# Side-chain changes in a minibinder against UU535

The target is the DegV domain-containing protein UU535 from Ureaplasma.

Target sequence: MKKSFLIMTDSSTTLDREWAKNNDVMILPLSILRSDHTLIVDDGIESKPERIYEDIDNGYTFQTSCTPYGVLIEAIEQKLQEYEKIIFIGISSGFSSQFNNAKNLEKEYQDKLFVVDTEDFGYSLEHLVYKIKAMLSNNISFGDILKMINKHHDYTSSFLACENITGLVRSGRIPKIIGTMLKLSKVTPIIKAEWKNHRAGMALNIRSAPHKILENINHVFDNQLNNHTIEKVCILQAGLSSERIDELKNDVINHFHVDKEKIVIRSGPPIFLVYVWKGALGIQVIANIPKKHVEKKH

Starting binder sequence: SLFDEFSPYMSEKDKALWQLLDLLTKYLENGKGPDKEFDERVKKYKDMIKDDKELTEIAEKLLKKYEEFVKNPDGFDDFEEEIDKF

Predicted starting complex, target first:
Amino acid sequence: MKKSFLIMTDSSTTLDREWAKNNDVMILPLSILRSDHTLIVDDGIESKPERIYEDIDNGYTFQTSCTPYGVLIEAIEQKLQEYEKIIFIGISSGFSSQFNNAKNLEKEYQDKLFVVDTEDFGYSLEHLVYKIKAMLSNNISFGDILKMINKHHDYTSSFLACENITGLVRSGRIPKIIGTMLKLSKVTPIIKAEWKNHRAGMALNIRSAPHKILENINHVFDNQLNNHTIEKVCILQAGLSSERIDELKNDVINHFHVDKEKIVIRSGPPIFLVYVWKGALGIQVIANIPKKHVEKKH
Amino acid sequence: SLFDEFSPYMSEKDKALWQLLDLLTKYLENGKGPDKEFDERVKKYKDMIKDDKELTEIAEKLLKKYEEFVKNPDGFDDFEEEIDKF
Repeated sequence: MKKSFLIMTDSSTTLDREWAKNNDVMILPLSILRSDHTLIVDDGIESKPERIYEDIDNGYTFQTSCTPYGVLIEAIEQKLQEYEKIIFIGISSGFSSQFNNAKNLEKEYQDKLFVVDTEDFGYSLEHLVYKIKAMLSNNISFGDILKMINKHHDYTSSFLACENITGLVRSGRIPKIIGTMLKLSKVTPIIKAEWKNHRAGMALNIRSAPHKILENINHVFDNQLNNHTIEKVCILQAGLSSERIDELKNDVINHFHVDKEKIVIRSGPPIFLVYVWKGALGIQVIANIPKKHVEKKH
Repeated sequence: SLFDEFSPYMSEKDKALWQLLDLLTKYLENGKGPDKEFDERVKKYKDMIKDDKELTEIAEKLLKKYEEFVKNPDGFDDFEEEIDKF
């Protein structure tokens, strides 16, 4: 009668919504608050990238928030009527209260709701979903699956660059004077997006940013990334041309000598698009070797 | 906030560029022109990156813009207001 497991994630993932429906995965919408107090549900319909870009062009600004607590509770209760267990894996606790809200519910649903802080987002979450599904289908123990989820972030790294940093400045994520200097100097900041955002390098411009990003990612893994140690490389993009995306693929191949089949292209999640704007790019690596210097906080 | 912490994996050269930017913005915020301490710290950061042409070019872009605002302090305030506009 009941299915064994539901994976519950959120809209910070790049996971396809149709695939999720067909594979016992639920994607909870995060919330986007527009500056006129309109609430935009991050459901892939109201939050389509082109609508976000249009709103930006019309002068709107945004804040983002987690799934409303009542919506989260209702979703868990409804799905526990259909599934024996829920594995909750969402946006990093460093970016949102989403994890803490779900974690607080774990004791209310003991042995049925299992919440893990992924410290990740985007394609890294999508790839984690695929790993969990594969392990479940191979009858790997639930305890071992939870251990793998808790260690997934040790094997991932994510870096971002924005063509236009105004969204980050307006939202308070970059101090205004820093943003003013970067914008007027036409210098592109590199951001490491791992658990939370950190300052990384700088690039001359958005076009040169990819080589800086790739250099930084390799350094995170002690320069040991190659075709054998890389599982996947995702190019996250915000409205980039097909020609630009092809250039990025070539940059990844030339830097890592990785098989082209390991390169994945995804649109940036809408809850990041409101801050990074059109022209932004990111690169996420999932490796089979751990990072050299993993943050130990959780 | 994006700028509370440096990446733990950041090279010393990349860190020097961010420290240069922090110095420049601190002096602009306080309405200060260059003094002896400023010149010494700028020299230090530039020396740390001098063998890397790209990082050196970035530093020069930042310094050029700082110098423009020192010469025209009202222009800095106008540009800062501009980034708020849309």

All structures and binding outcomes here are computational predictions, and none comes from an experiment.

## Binder helix 1 near target Met202

Changing binder Leu17 to Arg is predicted to reduce binding greatly. In the parent, here the starting design, this helix 1 leucine rests against target Met202. The variant yields no reliable bound structure, so the cause can only be inferred: a long, charged side chain probably suits this nonpolar contact poorly.

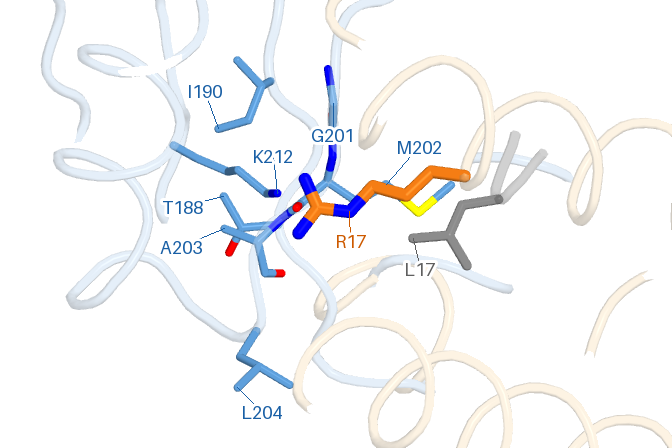
Binder Leu17 to Arg, overlaid on the parent's pose, with the old side chain gray, the new one orange and target residues including Met202 and Lys212 blue. These views use one predicted model apiece and draw its polar contacts as dashes; some don't hold up in repeat predictions, and the text doesn't count them.

The variant combining binder Leu21 to Pro and Tyr66 to Arg is predicted to bind far worse. Leu21 normally sits among target Ile178, Met181, Leu182 and Met202, whereas Tyr66, in helix 3, only grazes Met181. The variant cannot be placed with confidence. Proline would remove hydrophobic packing and could distort helix 1, but its effect cannot be separated from that of the arginine.

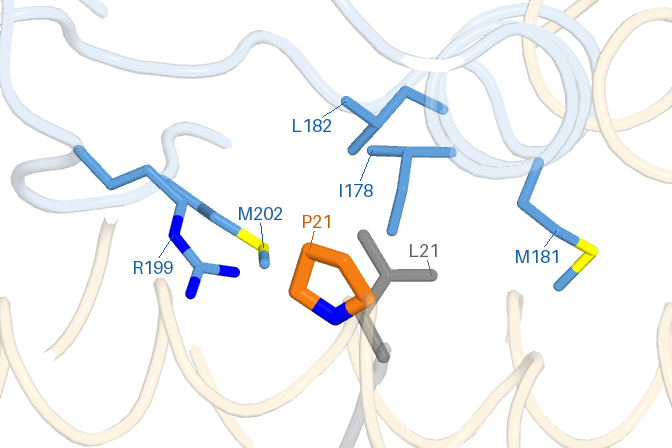
Binder Leu21 to Pro, overlaid on the parent's pose near target Ile178, Met181, Leu182 and Met202.

After binder Leu17 to Lys, the modelled interface is much less stable. Again, no dependable binding arrangement emerges. Lysine and arginine fare alike, which suggests that the site beside target Met202 disfavors positive charge in place of a hydrophobic side chain. Leu17 stays.

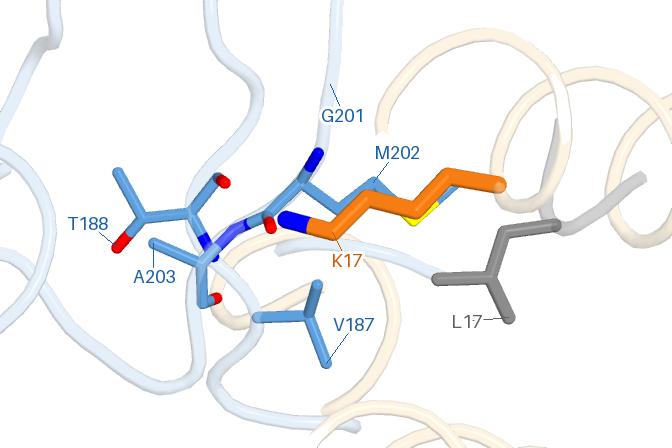
Binder Leu17 to Lys, overlaid on the parent's pose near target Val187, Gly201 and Met202.

## Helical contacts with target Leu204, Ile177 and Met181

With Glu57 to Met in helix 3, the binder is predicted to hold the target about as tightly as the parent does. Both side chains lie against target Leu204, and binder Tyr9 adds a contact with target Lys292. The charge at position 57 seems dispensable, but a more hydrophobic residue offers no clear gain and is not adopted.

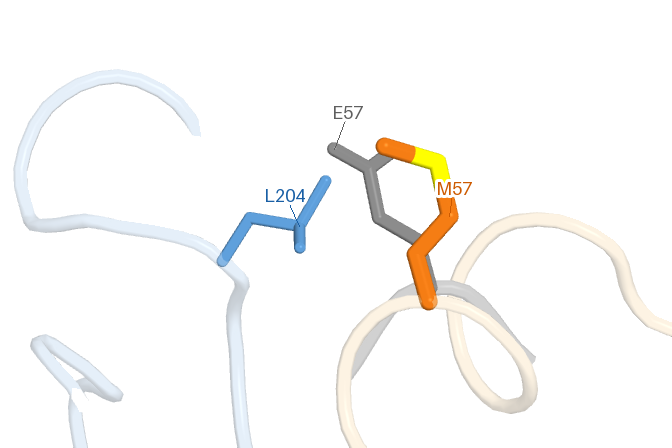
Binder Glu57 to Met beside target Leu204.

Following binder Thr25 to Met and Leu28 to Ile, computed affinity decreases relative to the parent. Thr25 touches target Ile177, Ile178 and Met181, while methionine loses Ile178. Isoleucine does not sustain the contact that Leu28 makes with target Met181, and binder Lys61 loses its hydrogen bond to the target Leu204 backbone. Despite new contacts elsewhere, helix 1 appears to fit less well, although neither change is tested alone.

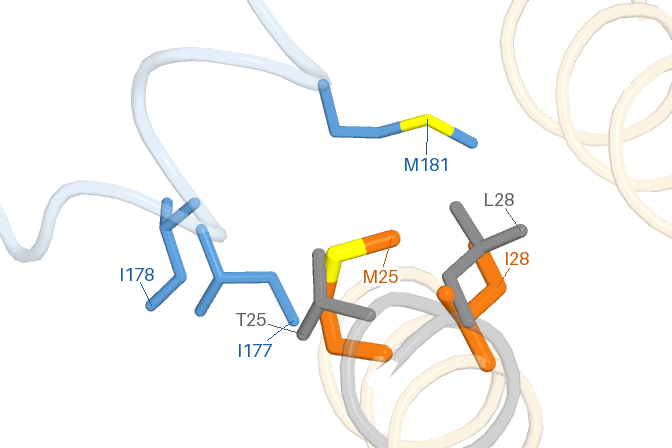
Binder Thr25 to Met and Leu28 to Ile beside target Ile177, Ile178 and Met181.

The predicted consequence of binder Glu29 to Asp is roughly preserved binding. The shorter acid on helix 1 still reaches target Ile177, suggesting some latitude in length. Target Met181 exchanges a contact with binder Phe69 for one with Phe76. The parent is retained.

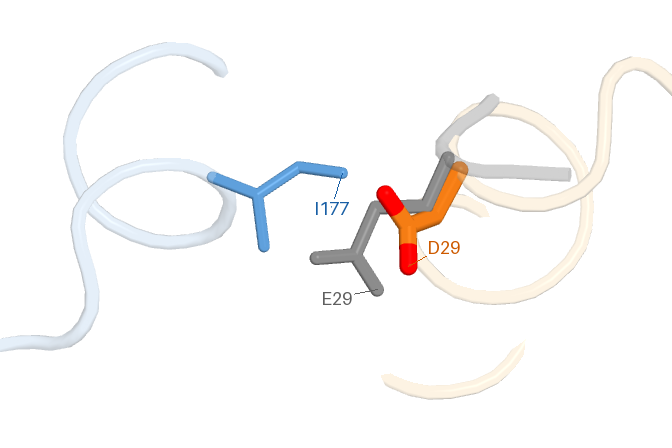
Binder Glu29 to Asp beside target Ile177.

## Surfaces around target Lys212 and Leu184

Changing binder Met10 to Ala and Asp14 to Asn is predicted to reduce binding sharply. Met10, in the N-terminal loop, lies against target Arg199 and Ala200. Asp14, in helix 1, contacts target Gly201 and forms a salt bridge with target Lys212. Alanine removes most of the packing surface and asparagine removes the charge, so either could explain why the variant has no well-defined bound position.

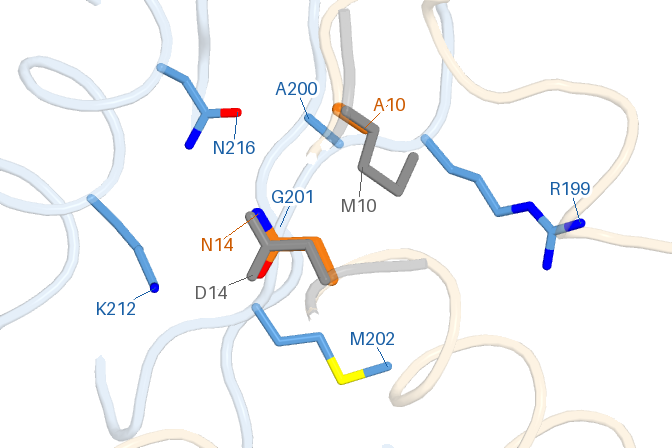
Binder Met10 to Ala and Asp14 to Asn, overlaid on the parent's pose near target Arg199, Ala200, Gly201 and Lys212.

The variant with binder Leu28 to Val and Phe69 to Arg is expected to bind much like the parent. Originally, both residues contact target Met181, and Phe69, in helix 3, also meets target Leu184. Their replacements only brush the target, while binder Tyr9 gains target Lys291 and Lys292, and binder Lys65 gains target Ser185. Either the original contacts matter little or the new ones compensate. Neither change is kept.

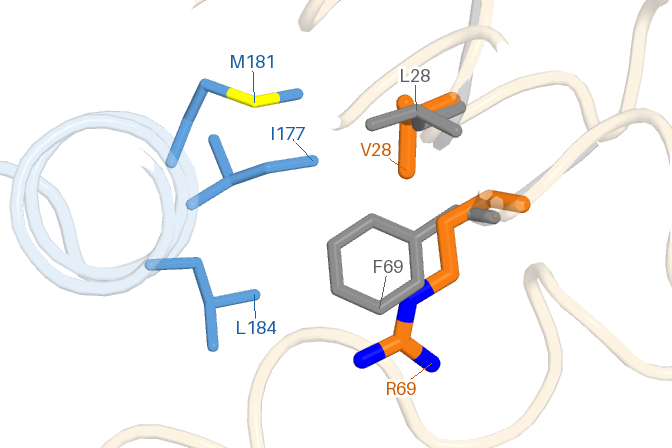
Binder Leu28 to Val and Phe69 to Arg near target Ile177, Met181 and Leu184.

The interface after binder Glu54 to Arg is predicted to be far less stable. The helix 3 glutamate leans on target Leu204, which arginine scarcely reaches, and the salt bridge from binder Glu5 to target Lys196 disappears. These losses do not fully explain so large an effect. Repulsion from nearby target Lys212 may contribute.

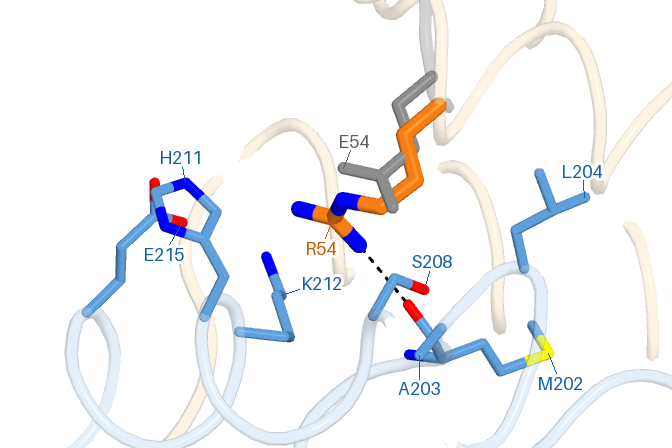
Binder Glu54 to Arg near target Leu204, His211 and Lys212.

## The binder's N-terminus and helix 3

With Phe3 to Leu and Lys61 to Arg, the binder is predicted to bind more tightly. Phe3 contacts target Ile174 and Arg199. Leucine keeps both, adds target Ile191, Asn197 and His198, and forms hydrogen bonds through its backbone to target Arg199 and the Arg173 backbone. It thus takes over much of the site held by binder Leu2, which shifts to target Pro175.

In helix 3, Arg61 keeps the lysine's hydrogen bonds to the backbone of target Lys186 and Leu204, and lies against target Ser185 and Val187. The contacts suggest that a smaller, branched residue seats the loop better, but neither change is isolated. Both are carried forward in the new parent.

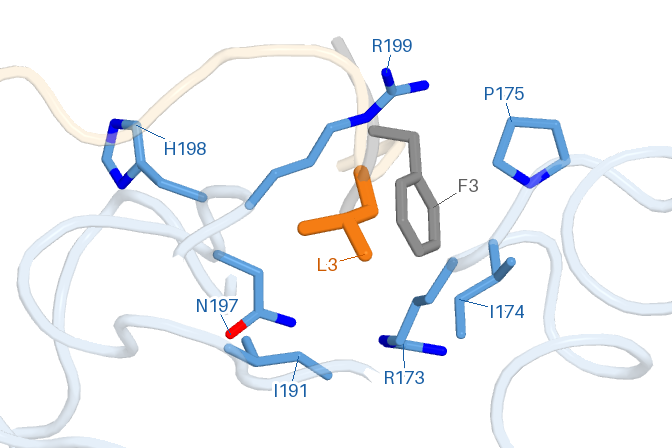
Binder Phe3 to Leu among target Arg173, Ile174, Ile191, Asn197, His198 and Arg199.

Following binder Ser1 to Asp, computed affinity stays close to that of the new parent. Serine only skims target Gly94 and Arg173, and aspartate adds an equally faint contact with target Phe95. No salt bridge forms with Arg173, consistent with a loosely engaged terminus. Ser1 is retained.

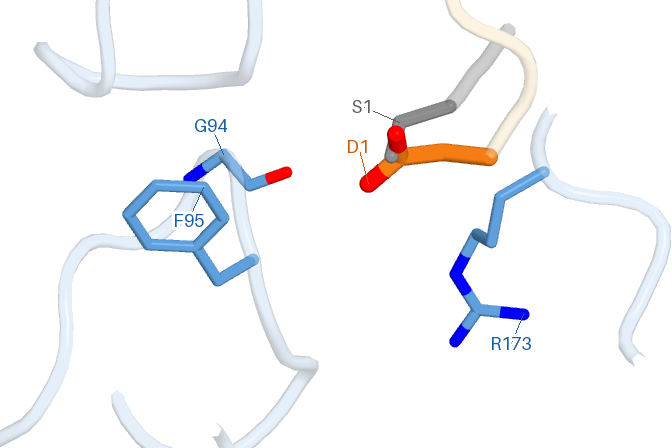
Binder Ser1 to Asp near target Gly94, Phe95 and Arg173.

## The target-facing sides of helices 1 and 3

The expected consequence of binder Arg61 to Tyr and Leu62 to Phe is weakened binding. Tyrosine touches target Leu204 but loses the arginine's hydrogen bonds to the target backbone. Where Leu62 makes only glancing contacts in this parent, phenylalanine presses against target Met181, Leu182, Ser185, Val187 and Met202. Binder Asp14, Trp18 and Leu28 also lose some packing. The added bulk apparently cannot offset these losses, and the pair is not kept.

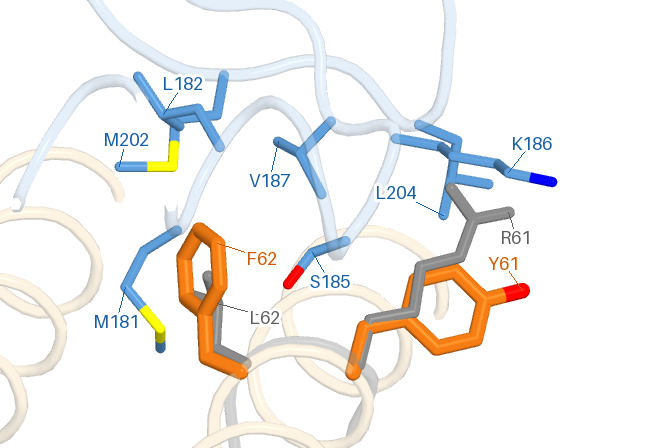
Binder Arg61 to Tyr and Leu62 to Phe near target Leu182, Lys186, Val187, Met202 and Leu204.

Changing binder Thr25 to Ala has little predicted effect on binding. Alanine keeps target Ile177 but gives up Ile178 and Met181, and binder Leu24 now reaches Met181. The parent stays unchanged. This tolerance suggests that losing Ile178 does not alone explain the earlier variant containing Met25.

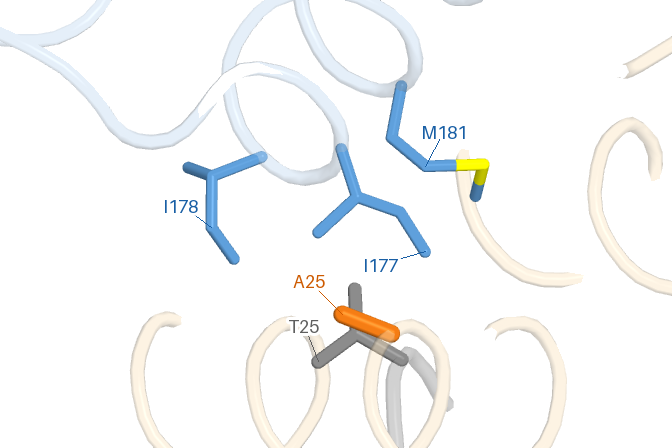
Binder Thr25 to Ala beside target Ile177, Ile178 and Met181.

The variant with binder Asp14 to Leu is predicted to bind worse. Leucine still contacts target Gly201 but cannot form the salt bridge with target Lys212, which pairs with binder Glu54 instead. Binder Pro8 also loses target Val294, and binder Tyr9 loses target Lys192 and Val220. An acid at position 14 may therefore help to position the preceding loop.

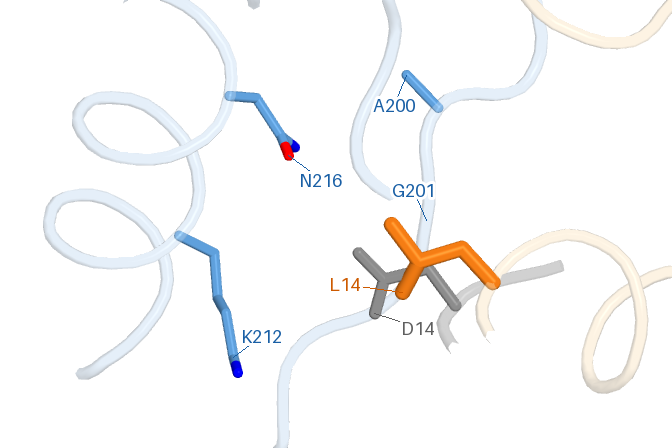
Binder Asp14 to Leu near target Gly201, Lys212 and Asn216.

After binder Leu2 to Val and Asp14 to Gln, the modelled interface is much less stable. No trustworthy complex is obtained. Valine shortens the loop side chain that meets target Pro175, and glutamine removes the charge paired with target Lys212. Their contributions are unresolved, but every variant that neutralizes Asp14 has weaker predicted binding.

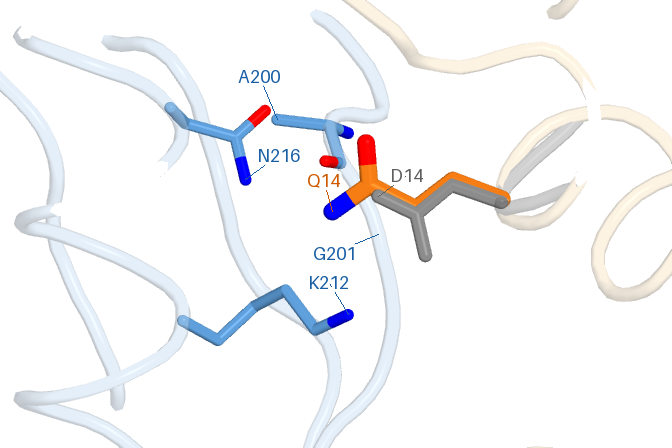
Binder Asp14 to Gln, overlaid on the parent's pose near target Gly201, Lys212 and Asn216.

With Leu62 to Phe alone, the binder is predicted to grip the target more tightly. The ring replaces the leucine's marginal contacts with packing against target Leu182, Ser185, Val187 and Met202, plausibly filling spare space. Binder Trp18 loses target Leu182, while in helix 4, Phe79 gains target Ile177 and Met181 and Glu82 gains target Leu184. Binder Arg61 keeps its hydrogen bonds, and the comparison points to Tyr61 as the liability in the earlier pair. Phe62 is carried forward.

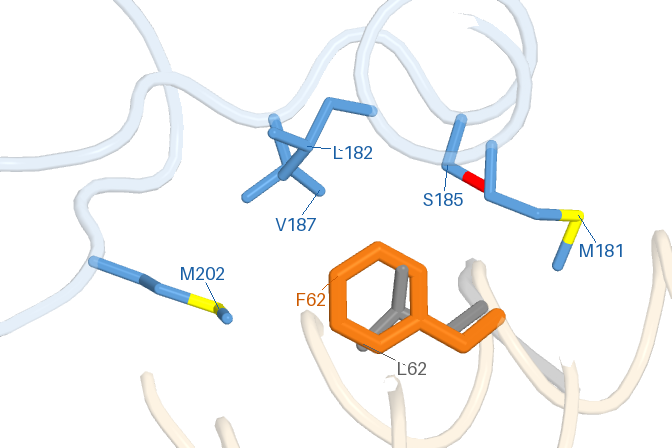
Binder Leu62 to Phe among target Met181, Leu182, Ser185, Val187 and Met202.

## The whole interface

The best design combines Phe3 to Leu, Lys61 to Arg and Leu62 to Phe. Its predicted binding is far better than that of the starting design, and its interface is modelled with confidence.

Final binder sequence: SLLDEFSPYMSEKDKALWQLLDLLTKYLENGKGPDKEFDERVKKYKDMIKDDKELTEIAERFLKKYEEFVKNPDGFDDFEEEIDKF

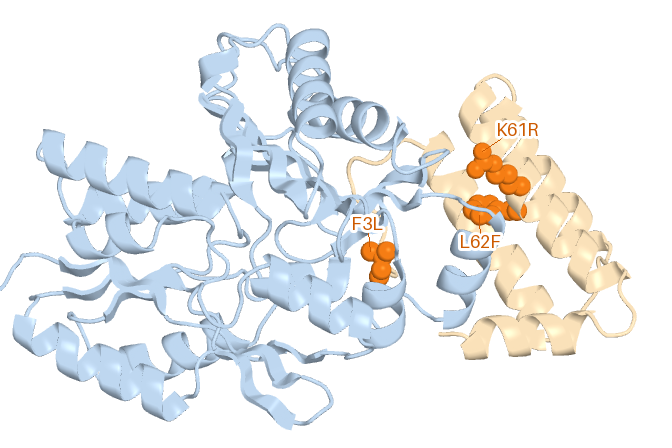
The final complex, with the target pale blue, the binder pale orange and the changed side chains Leu3, Arg61 and Phe62 as orange spheres.

The predictions favor hydrophobic cover around target Met202, supplied by binder Leu17, Trp18, Leu21, Ile58 and an aromatic ring at position 62. They also favor an N-terminal loop running along the target strand at Arg199, with Leu3 and Met10 providing packing. The preferred polar partners are an acid at binder position 14 for target Lys212 and a long hydrogen-bond donor at position 61 for the backbone of target Lys186 and Leu204. Support for positions 3, 10 and 21 comes from paired changes, and for 18 and 58 from contacts alone.

Binder positions 1, 29 and 57 tolerate the changes tried, as does position 25 with alanine. The predictions argue against positive charge at 17 or 54, a neutral residue at 14, tyrosine at 61 beside Phe62, Met25 together with Ile28 and, probably, proline within helix 1.